Researcher: The target is the UPF0102 protein IL0423 from Idiomarina. Which site does our nanobody address?

Target sequence: MQEVVTGKRAELLSAEFLKKNNLTIICKNYRIDGGEVDIIARDGHYWVFCEVKFRDDESFAAVIEQIQPQQCRRIRYTARHYLLSNNIDEHTAAIRFDVIAIVGQPTKIEWFKDAF

Starting nanobody: EVQLVESGGGLVQPGGSLTLSCAASGFTSSINIRAWYRQAPGKKRELVAGITRGGSPYYADSVKGRFTISRDNAKNSVYLQMNSLRAEDTAVYYCAAMSVGLGPGERSGRYWGQGTLVTVSS

Predicted starting complex, target first:
């Protein structure tokens, strides 16, 4: 319950951050059986698939250490589904997988481009 | 089957500089994050700096402003430029790589080098 509410706020902050950095938000919470992508966006010619991570300031775990291979595989799988469903050839399209970390107090946003 | 080899460690005076290098070999195309960790005697191994394939760096607070991570994709190498070194920076520095395996025969995991010693002493 509390984690879901925190996750939605982190996604809102992340989407606003991406817009301020001139990305166009295409879809949020794209979900299939087997995976979900938190944010799908365009950065110029790139299709950007973003994972949003929220941590309280006191967790101290580095976001880089929090990137789990199984989760990355599910996100890439879901992204392929999105691309196929929209008639986008994954072999010719410019594709990027980013991580946005929202770190608590004070709120900091870290953007890790092409993180996986 | 990713191998990481560190170099560039040594003895340096406080205030001095060193550049660490880490060369990767093997199937490196799946590596998405390169990082430097360090472990001082009697302490836990800690993340010092990391860099994504897209060039986004991360630094531990204790080294921000003094250390710079960079990468050279043509050489499959990452570097840690360490400036304004202090005695507290004395440690064995380990290169690390993180990979996501997606296809048949591809492996996910974390890979480690053998370490290179940095000693900061008068």
């Amino acid at each position: 319950m509390q984690e879901v509410v925190t996750g939605k706020r982190a996604e809102l902050l992340s989407a606003e951050f991406l817009k301020k950095n001139n990305l166009t938000i295409i879809c949020k919470n794209y979900r299939i059986d087997g995976g979900e992508v938190d944010i799908i966006a365009r950065d110029g010619h790139y299709w950007v698939f973003c994972e949003v991570k929220f941590r309280d300031d006191e967790s101290f775990a580095a976001v880089i250490e929090q990137i789990q291979p199984q989760q990355c595989r599910r996100i890439r799988y879901t992204a392929r589904h999105y691309l196929l469903s929209n008639n986008i050839d994954e072999h010719t399209a410019a594709i990027r997988f980013d991580v946005i970390a929202i770190v608590g107090q004070p709120t900091k946003i870290e953007w890790f481009k092409d993180a996986f | 089957e990713v191998q990481l080899v560190e170099s560039g460690g040594g003895l340096v005076q406080p205030g001095g500089s060193l550049t660490l290098s880490c060369a990767a070999s093997g199937f490196t195309s799946s590596i998405n994050i390169r990082a430097w960790y360090r472990q001082a005697p009697g302490k836990k191994r800690e993340l010092v700096a990391g860099i994504t394939r897209g060039g986004s760096p991360y630094y531990a607070d204790s080294v921000k402003g003094r250390f710079t991570i960079s990468r050279d994709n043509a050489k499959n190498s990452v570097y840690l430029q360490m400036n304004s070194l202090r005695a507290e920076d004395t440690a064995v520095y380990y290169c690390a790589a993180m990979s996501v395996g997606l296809g048949p025969g591809e492996r996910s995991g974390r890979y480690w080098g053998q370490g290179t010693l940095v000693t900061v002493s008068s």

Modeller: The site combines a helical region with a strand and tail at the target's C-terminus. All structures and outcomes here are computed, and none is measured experimentally. Residues are numbered sequentially along each chain, without an antibody numbering scheme.

Researcher: We begin with Ser108Ile in CDR3, where the serine rests against target Pro69. How does it fare?

Modeller: It is inferior by the score, so the starting nanobody remains the working design. Isoleucine keeps that contact and adds target Gln70 and Arg73, but binder Ser56 loses a hydrogen bond to the target's Lys113 backbone. The contacts alone do not explain the decline.

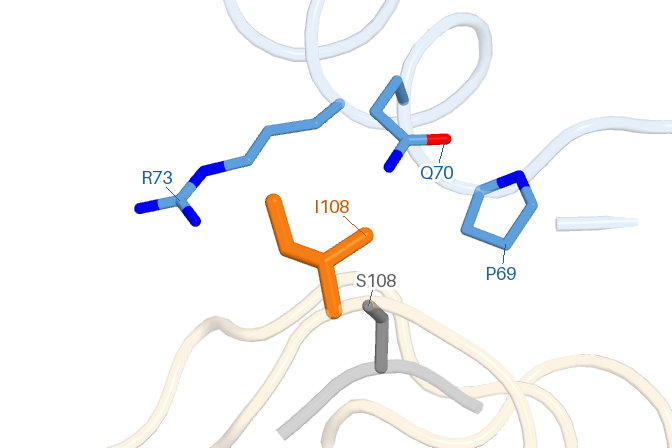
Ser108Ile beside target Pro69, Gln70 and Arg73, with the old side chain gray, the new one orange and target residues blue. Here and below, any dashes link polar atoms that lie close in one sampled model; the text follows the consensus of the predictions, so the two can differ.

Researcher: What about Gly54Arg + Arg110Trp? Gly54 in CDR2 grazes target Lys113 and Asp114, while Arg110 in CDR3 hydrogen-bonds to the target's Glu65 backbone.

Modeller: The pair scores as inferior and is dropped. Arg54 forms a salt bridge with target Asp114 and a hydrogen bond with target Tyr46, and Trp110 meets target Pro69. However, binder Tyr37 and Thr52 lose hydrogen bonds to the target, which may outweigh those gains.

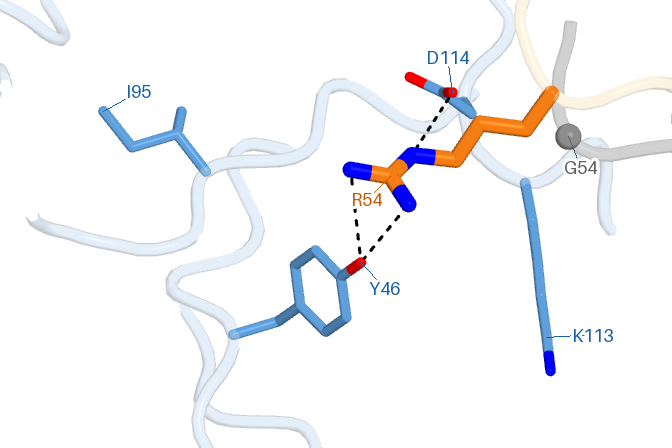
Gly54Arg with target Tyr46, Lys113 and Asp114.

Researcher: This step is Ile33Tyr + Ser99Phe. Ile33 in CDR1 lies against target Ile64, and Ser99 in CDR3 only brushes target Pro69.

Modeller: By the score it is far inferior, and is discarded. No reliable binding arrangement emerges. There may be too little room for one or both aromatic rings.

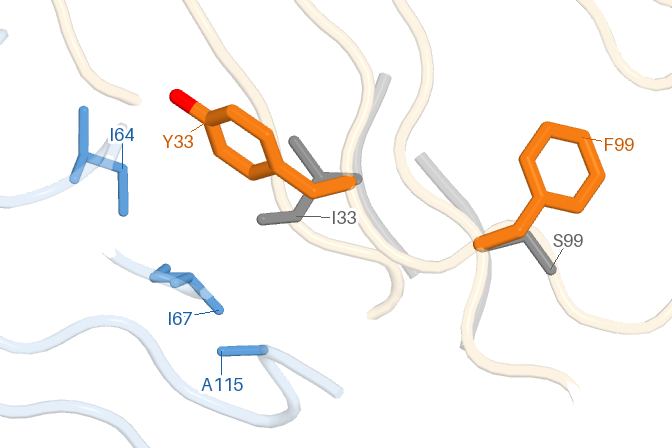
Ile33Tyr + Ser99Phe with target Ile64, Ile67 and Ala115.

Researcher: And Thr52Lys + Arg53Val in CDR2? Thr52 touches target Phe112 and Ala115 and hydrogen-bonds to the Lys113 backbone. Arg53 makes a salt bridge with target Asp114 and hydrogen bonds to the tail's backbone.

Modeller: That is far inferior to the working design, which stays. The complex cannot be modelled with confidence. A long lysine may not fit where threonine nestles, and valine cannot form the salt bridge, but their effects are not separated.

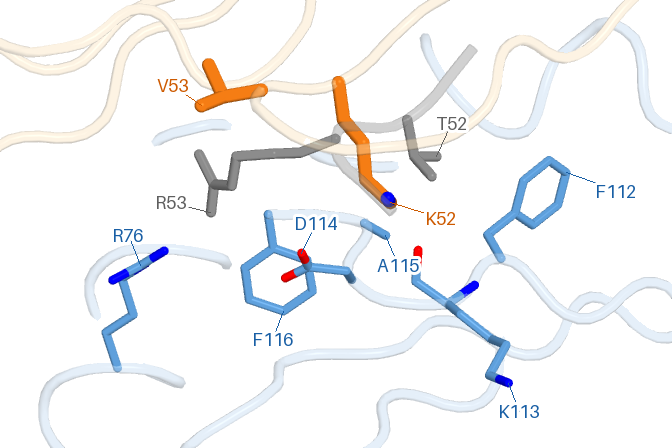
Thr52Lys + Arg53Val with target Arg76 and Phe112 through Phe116.

Researcher: In CDR1, Asn32 touches target Ala115 and Phe116 and hydrogen-bonds to the former's backbone. What does Asn32Gly do?

Modeller: It is superior by the score and becomes the working design. Glycine has no lasting target contact, but binder Arg53 and Gly54 gain backbone hydrogen bonds with target Ala115 and Asp114, while binder Thr52 and Ser56 lose theirs to target Lys113. Removing the side chain may let CDR2 settle differently along the tail.

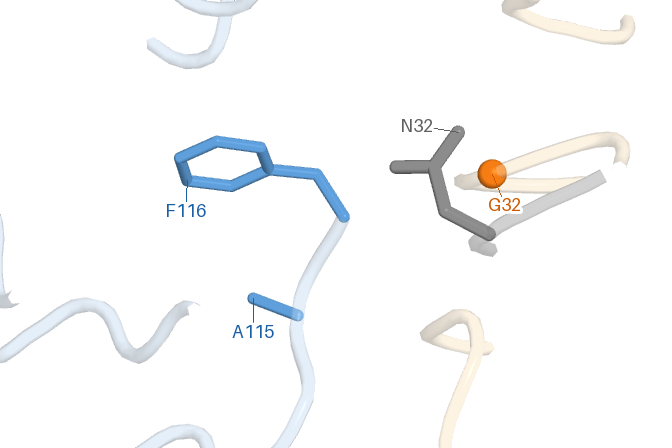
Asn32Gly with target Ala115 and Phe116.

Researcher: From there, consider Gly54Asp + Val100Trp. Gly54 has that backbone bond to target Asp114, and Val100 in CDR3 sits against target Cys72, Arg73 and Arg76.

Modeller: The result is far inferior and is not kept. Asp54 touches target Lys113 and Asp114, Trp100 reaches target Phe116, and binder Ile33 loses target Ile64 and Ile67. Repulsion between aspartates or the bulky ring could be shifting the binder.

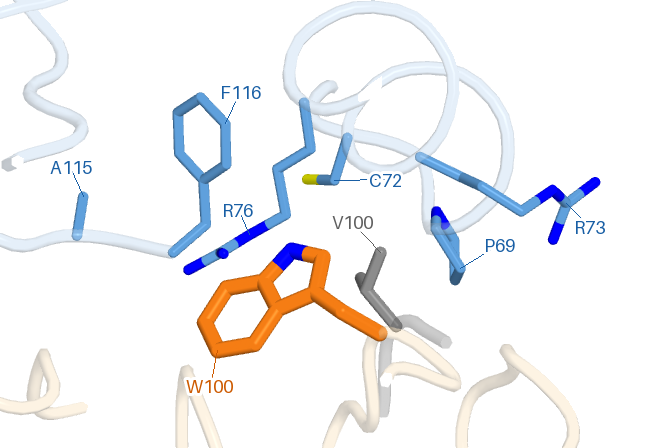
Val100Trp with target Cys72, Arg73, Arg76 and Phe116.

Researcher: How about Val100Tyr + Leu102Val? Both face the target's helix, with Leu102 covering its Arg73, Arg76, Tyr77 and Arg80.

Modeller: This pair is inferior by the score, so neither stays. Tyr100 adds target Pro69 and Phe116 but gives up Arg73, and Val102 no longer reaches target Tyr77. The original sizes probably match the helix surface better.

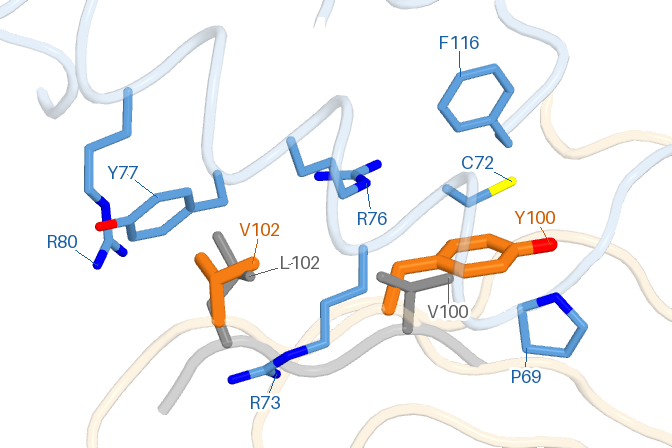
Val100Tyr + Leu102Val with target Pro69, Arg73, Tyr77 and Phe116.

Researcher: Take Tyr58Ile + Val100Trp. Tyr58 in CDR2 touches target Phe60, Ile64 and Phe112, and Val100 still rests on the helix.

Modeller: It scores as far inferior and is set aside. Ile58 trades target Phe60 for Ala61. Trp100 reaches target Pro69 and Phe116, while binder Met98 loses target Cys72 and binder Leu102 loses target Tyr77 and Arg80. The ring may displace its neighbours, though Ile58 could contribute.

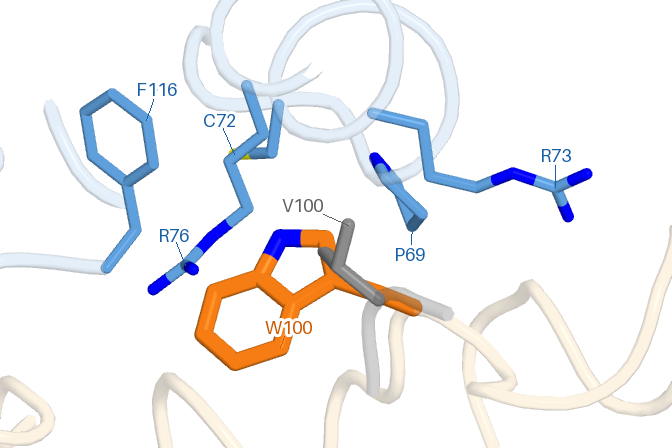
Val100Trp with target Pro69, Cys72, Arg73 and Phe116.

Researcher: Arg34 in CDR1 has no persistent target contact. What happens with Arg34Met?

Modeller: The replacement is inferior, and arginine stays. Methionine makes no stable contact either, so the interface offers no explanation.

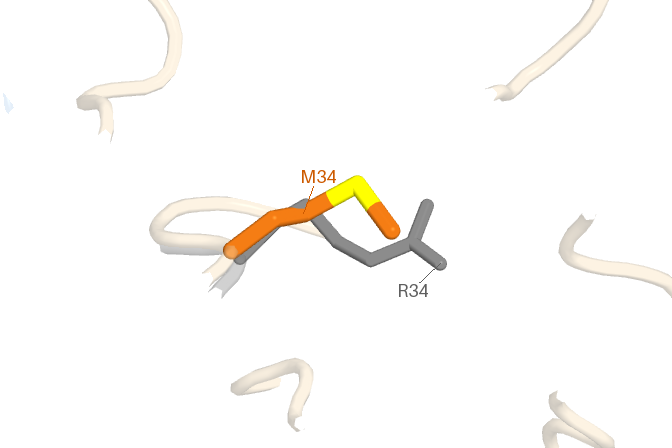
Arg34Met, with no target residue near enough to draw.

Researcher: And Pro57Thr in CDR2, where proline also lacks a steady target partner?

Modeller: The two are about level by the score, and proline is retained. Threonine likewise finds no partner. Binder Arg110 gains a hydrogen bond to the target's Ile64 backbone, without evident benefit.

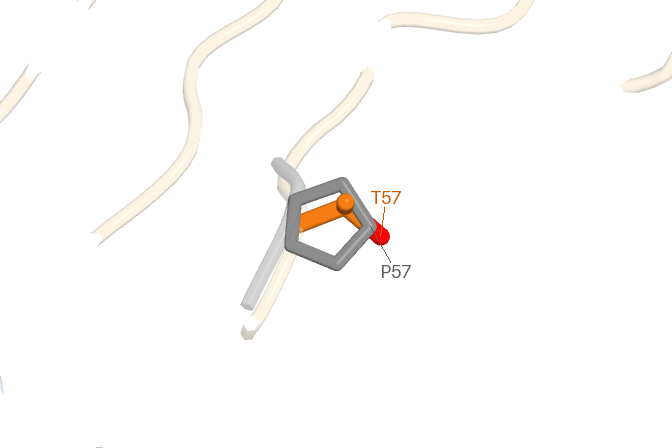
Pro57Thr, with no target residue near enough to draw.

Researcher: Now Arg53Val + Met98Leu. Arg53 engages target Asp114, Ala115 and Phe116, and Met98 in CDR3 lies against target Ile67, Pro69 and Cys72.

Modeller: This step is inferior and is dropped. Val53 touches target Asp114 and bonds to its backbone, without a salt bridge, while Leu98 retains only target Pro69. Reduced packing at either position is a plausible cause.

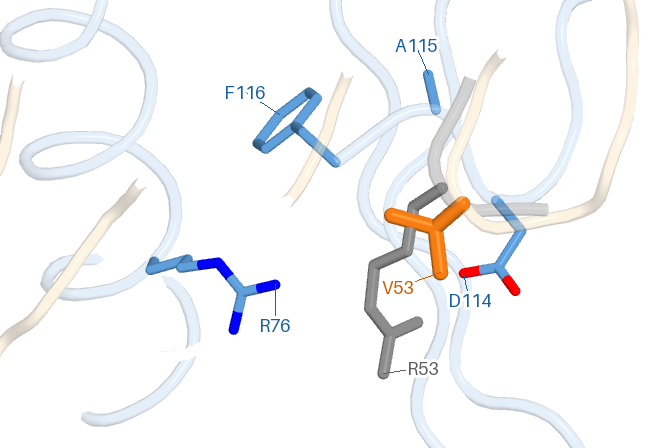
Arg53Val with target Arg76, Asp114, Ala115 and Phe116.

Researcher: What of Arg53Leu + Tyr58Arg? Arg53 pairs with target Asp114 but lies near the like charge of target Arg76. Tyr58 covers target Phe60, Ile64 and Phe112.

Modeller: It roughly ties with the working design, which is unchanged. Leu53 preserves the tail packing and backbone bond. Arg58 keeps target Phe112 and forms a salt bridge with target Glu110. That bridge, or relief of charge repulsion, may offset the lost contacts.

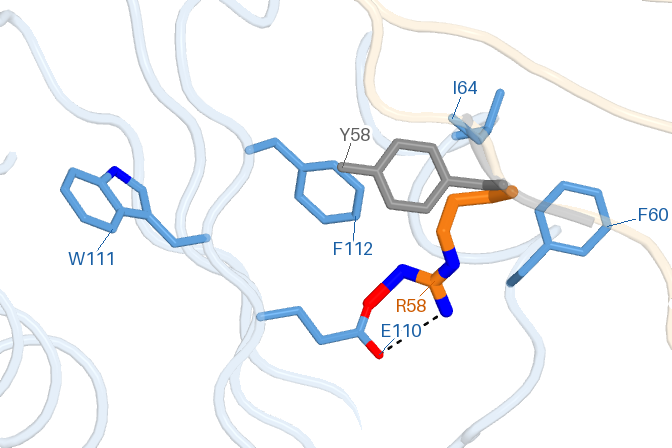
Tyr58Arg with target Phe60, Ile64, Glu110 and Phe112.

Researcher: Gly54Arg + Val100Asp changes the glycine bonded to target Asp114 and the valine against target Cys72, Arg73 and Arg76. How does it compare?

Modeller: It is far inferior by the score and is rejected. The binder has no dependable placement. Despite the nearby target arginines, burying aspartate where valine packs may be costly, and Arg54 may also interfere.

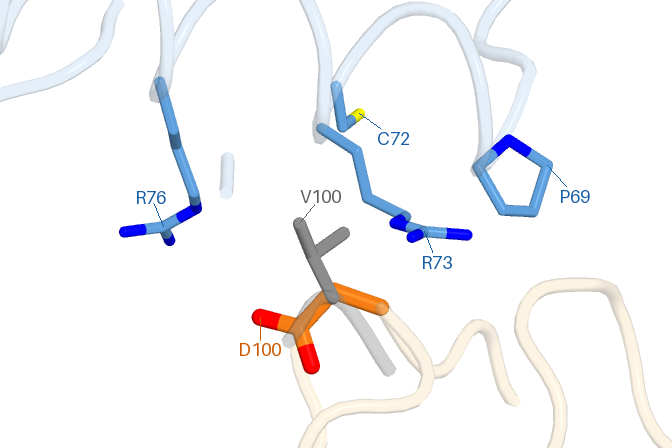
Val100Asp with target Pro69, Cys72, Arg73 and Arg76.

Researcher: Consider Tyr58Leu + Val100Gln, replacing the tyrosine on target Phe60, Ile64 and Phe112 and that same helix-facing valine.

Modeller: The score marks it as far inferior, so both are left behind. Leu58 keeps the tyrosine's partners, and Gln100 hydrogen-bonds to target Arg76. Yet binder Met98 and Leu102 lose helix contacts, suggesting that a new polar bond does not repay disturbed packing.

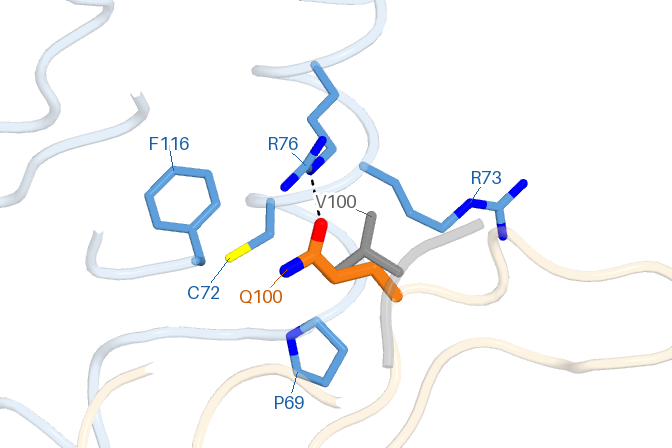
Val100Gln with target Cys72, Arg76 and Phe116.

Researcher: What about Met98Phe + Arg110Trp? Met98 touches target Ile67, Pro69 and Cys72, and Arg110 now hydrogen-bonds to the target's Ile67 backbone.

Modeller: This pair is superior by the score, and both join the working design. Phe98 keeps methionine's partners, Trp110 has no consistent contact, and binder Thr52 and Gly54 gain hydrogen bonds to the target's Lys113 backbone. A rigid phenyl ring may fill the nonpolar patch better, but neither replacement is tested alone.

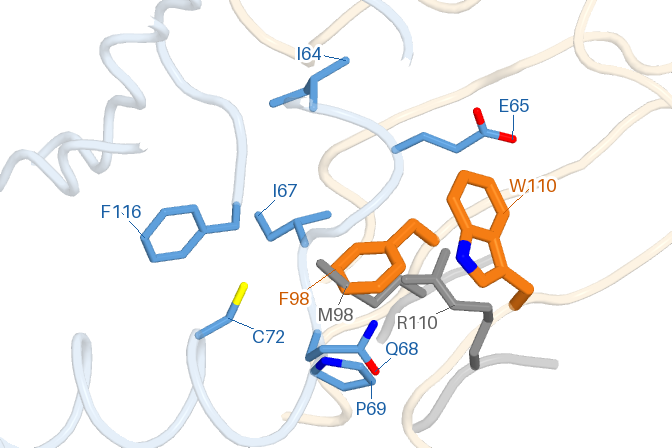
Met98Phe + Arg110Trp with target Ile64, Ile67, Pro69 and Cys72.

Researcher: Then comes Thr52His + Arg53Leu. Thr52 contacts target Phe112, Lys113 and Ala115, and Arg53 bonds to target Asp114 and Phe116.

Modeller: It is far inferior and is not adopted. No trustworthy complex is predicted. Since Leu53 is tolerated in an earlier pairing, crowding by histidine seems the likelier cause, although the backgrounds differ.

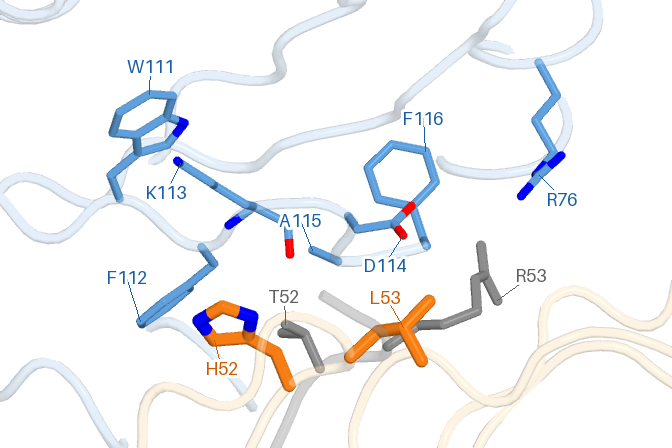
Thr52His + Arg53Leu with target Arg76 and Trp111 through Phe116.

Researcher: And Arg53Asn + Ser56Glu? Arg53 has those same bonds, while Ser56, also in CDR2, touches target Phe112 and hydrogen-bonds to the Lys113 backbone.

Modeller: By the score this is far inferior, leaving the working design in place. Asn53 hydrogen-bonds to target Asp114 without a salt bridge. Glu56 merely touches target Lys113, and binder Gly54 loses its bond there. The fit along the tail probably loosens.

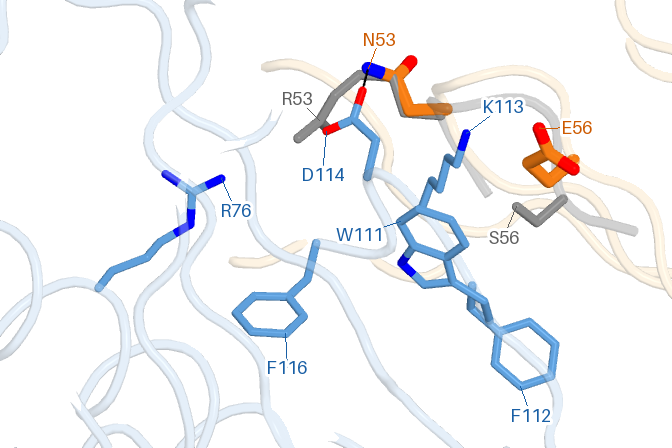
Arg53Asn + Ser56Glu with target Phe112, Lys113 and Asp114.

Researcher: How does Arg34Met + Gly103Asp fare? Neither Arg34 in CDR1 nor Gly103 in CDR3 holds a steady target contact.

Modeller: It is superior by the score, and both are carried forward. Met34 still has no stable partner, and Asp103 just grazes target Arg80. Binder Val100 and Leu102 gain contacts with target Arg76 and Arg73, respectively. A negative charge may suit this arginine-rich helix. Arg34Met alone is inferior in an earlier background, which points toward Asp103 without proving its role.

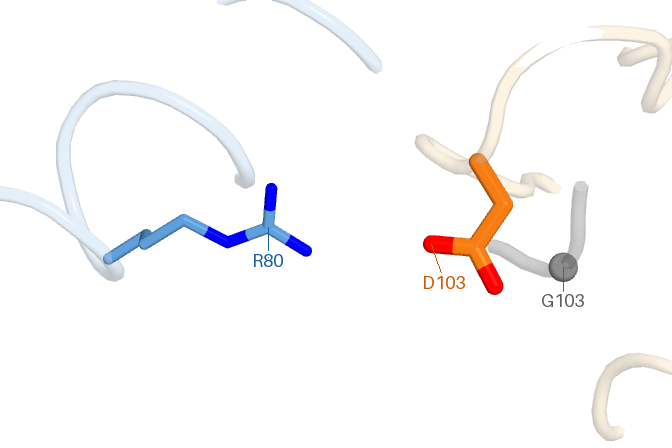
Gly103Asp with target Arg80, the old binder laid onto the new pose.

Researcher: Which design is best overall?

Modeller: The one carrying Asn32Gly + Arg34Met + Met98Phe + Gly103Asp + Arg110Trp. It is far superior to the start by the score, and its interface is predicted with confidence.

Final nanobody: EVQLVESGGGLVQPGGSLTLSCAASGFTSSIGIMAWYRQAPGKKRELVAGITRGGSPYYADSVKGRFTISRDNAKNSVYLQMNSLRAEDTAVYYCAAFSVGLDPGERSGWYWGQGTLVTVSS

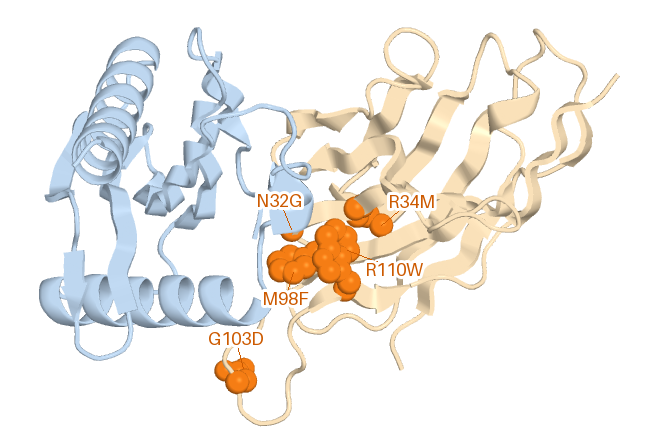
The whole final complex, with the target pale blue, the binder pale orange and side chains that differ from the start as orange spheres.

Researcher: So what does this target want from a binder?

Modeller: The predictions favor a CDR2 that lies closely along the target's strand and tail. Small binder residues Thr52, Gly54 and Ser56 hydrogen-bond to the backbone there, and glycine is preferred over asparagine at binder position 32. Binder Arg53 pairs with target Asp114, though leucine is tolerated alongside Arg58.

Along the helix, they favor nonpolar binder side chains of matched size: Phe98 over target Ile67, Pro69 and Cys72, compact Val100, and Leu102 reaching target Arg80, possibly helped by acidic Asp103. Binder Ile33, Tyr58 and Trp110 gather around target Ile64, while framework Tyr37 and Leu47 meet target Glu65.

They disfavor designs with larger residues at binder positions 52, 54 or 56, aromatic rings at both 33 and 99, or bulky or polar residues at 100, although all that evidence comes from paired replacements. An added contact is generally not expected to strengthen binding if it unsettles the packing and backbone bonds around it.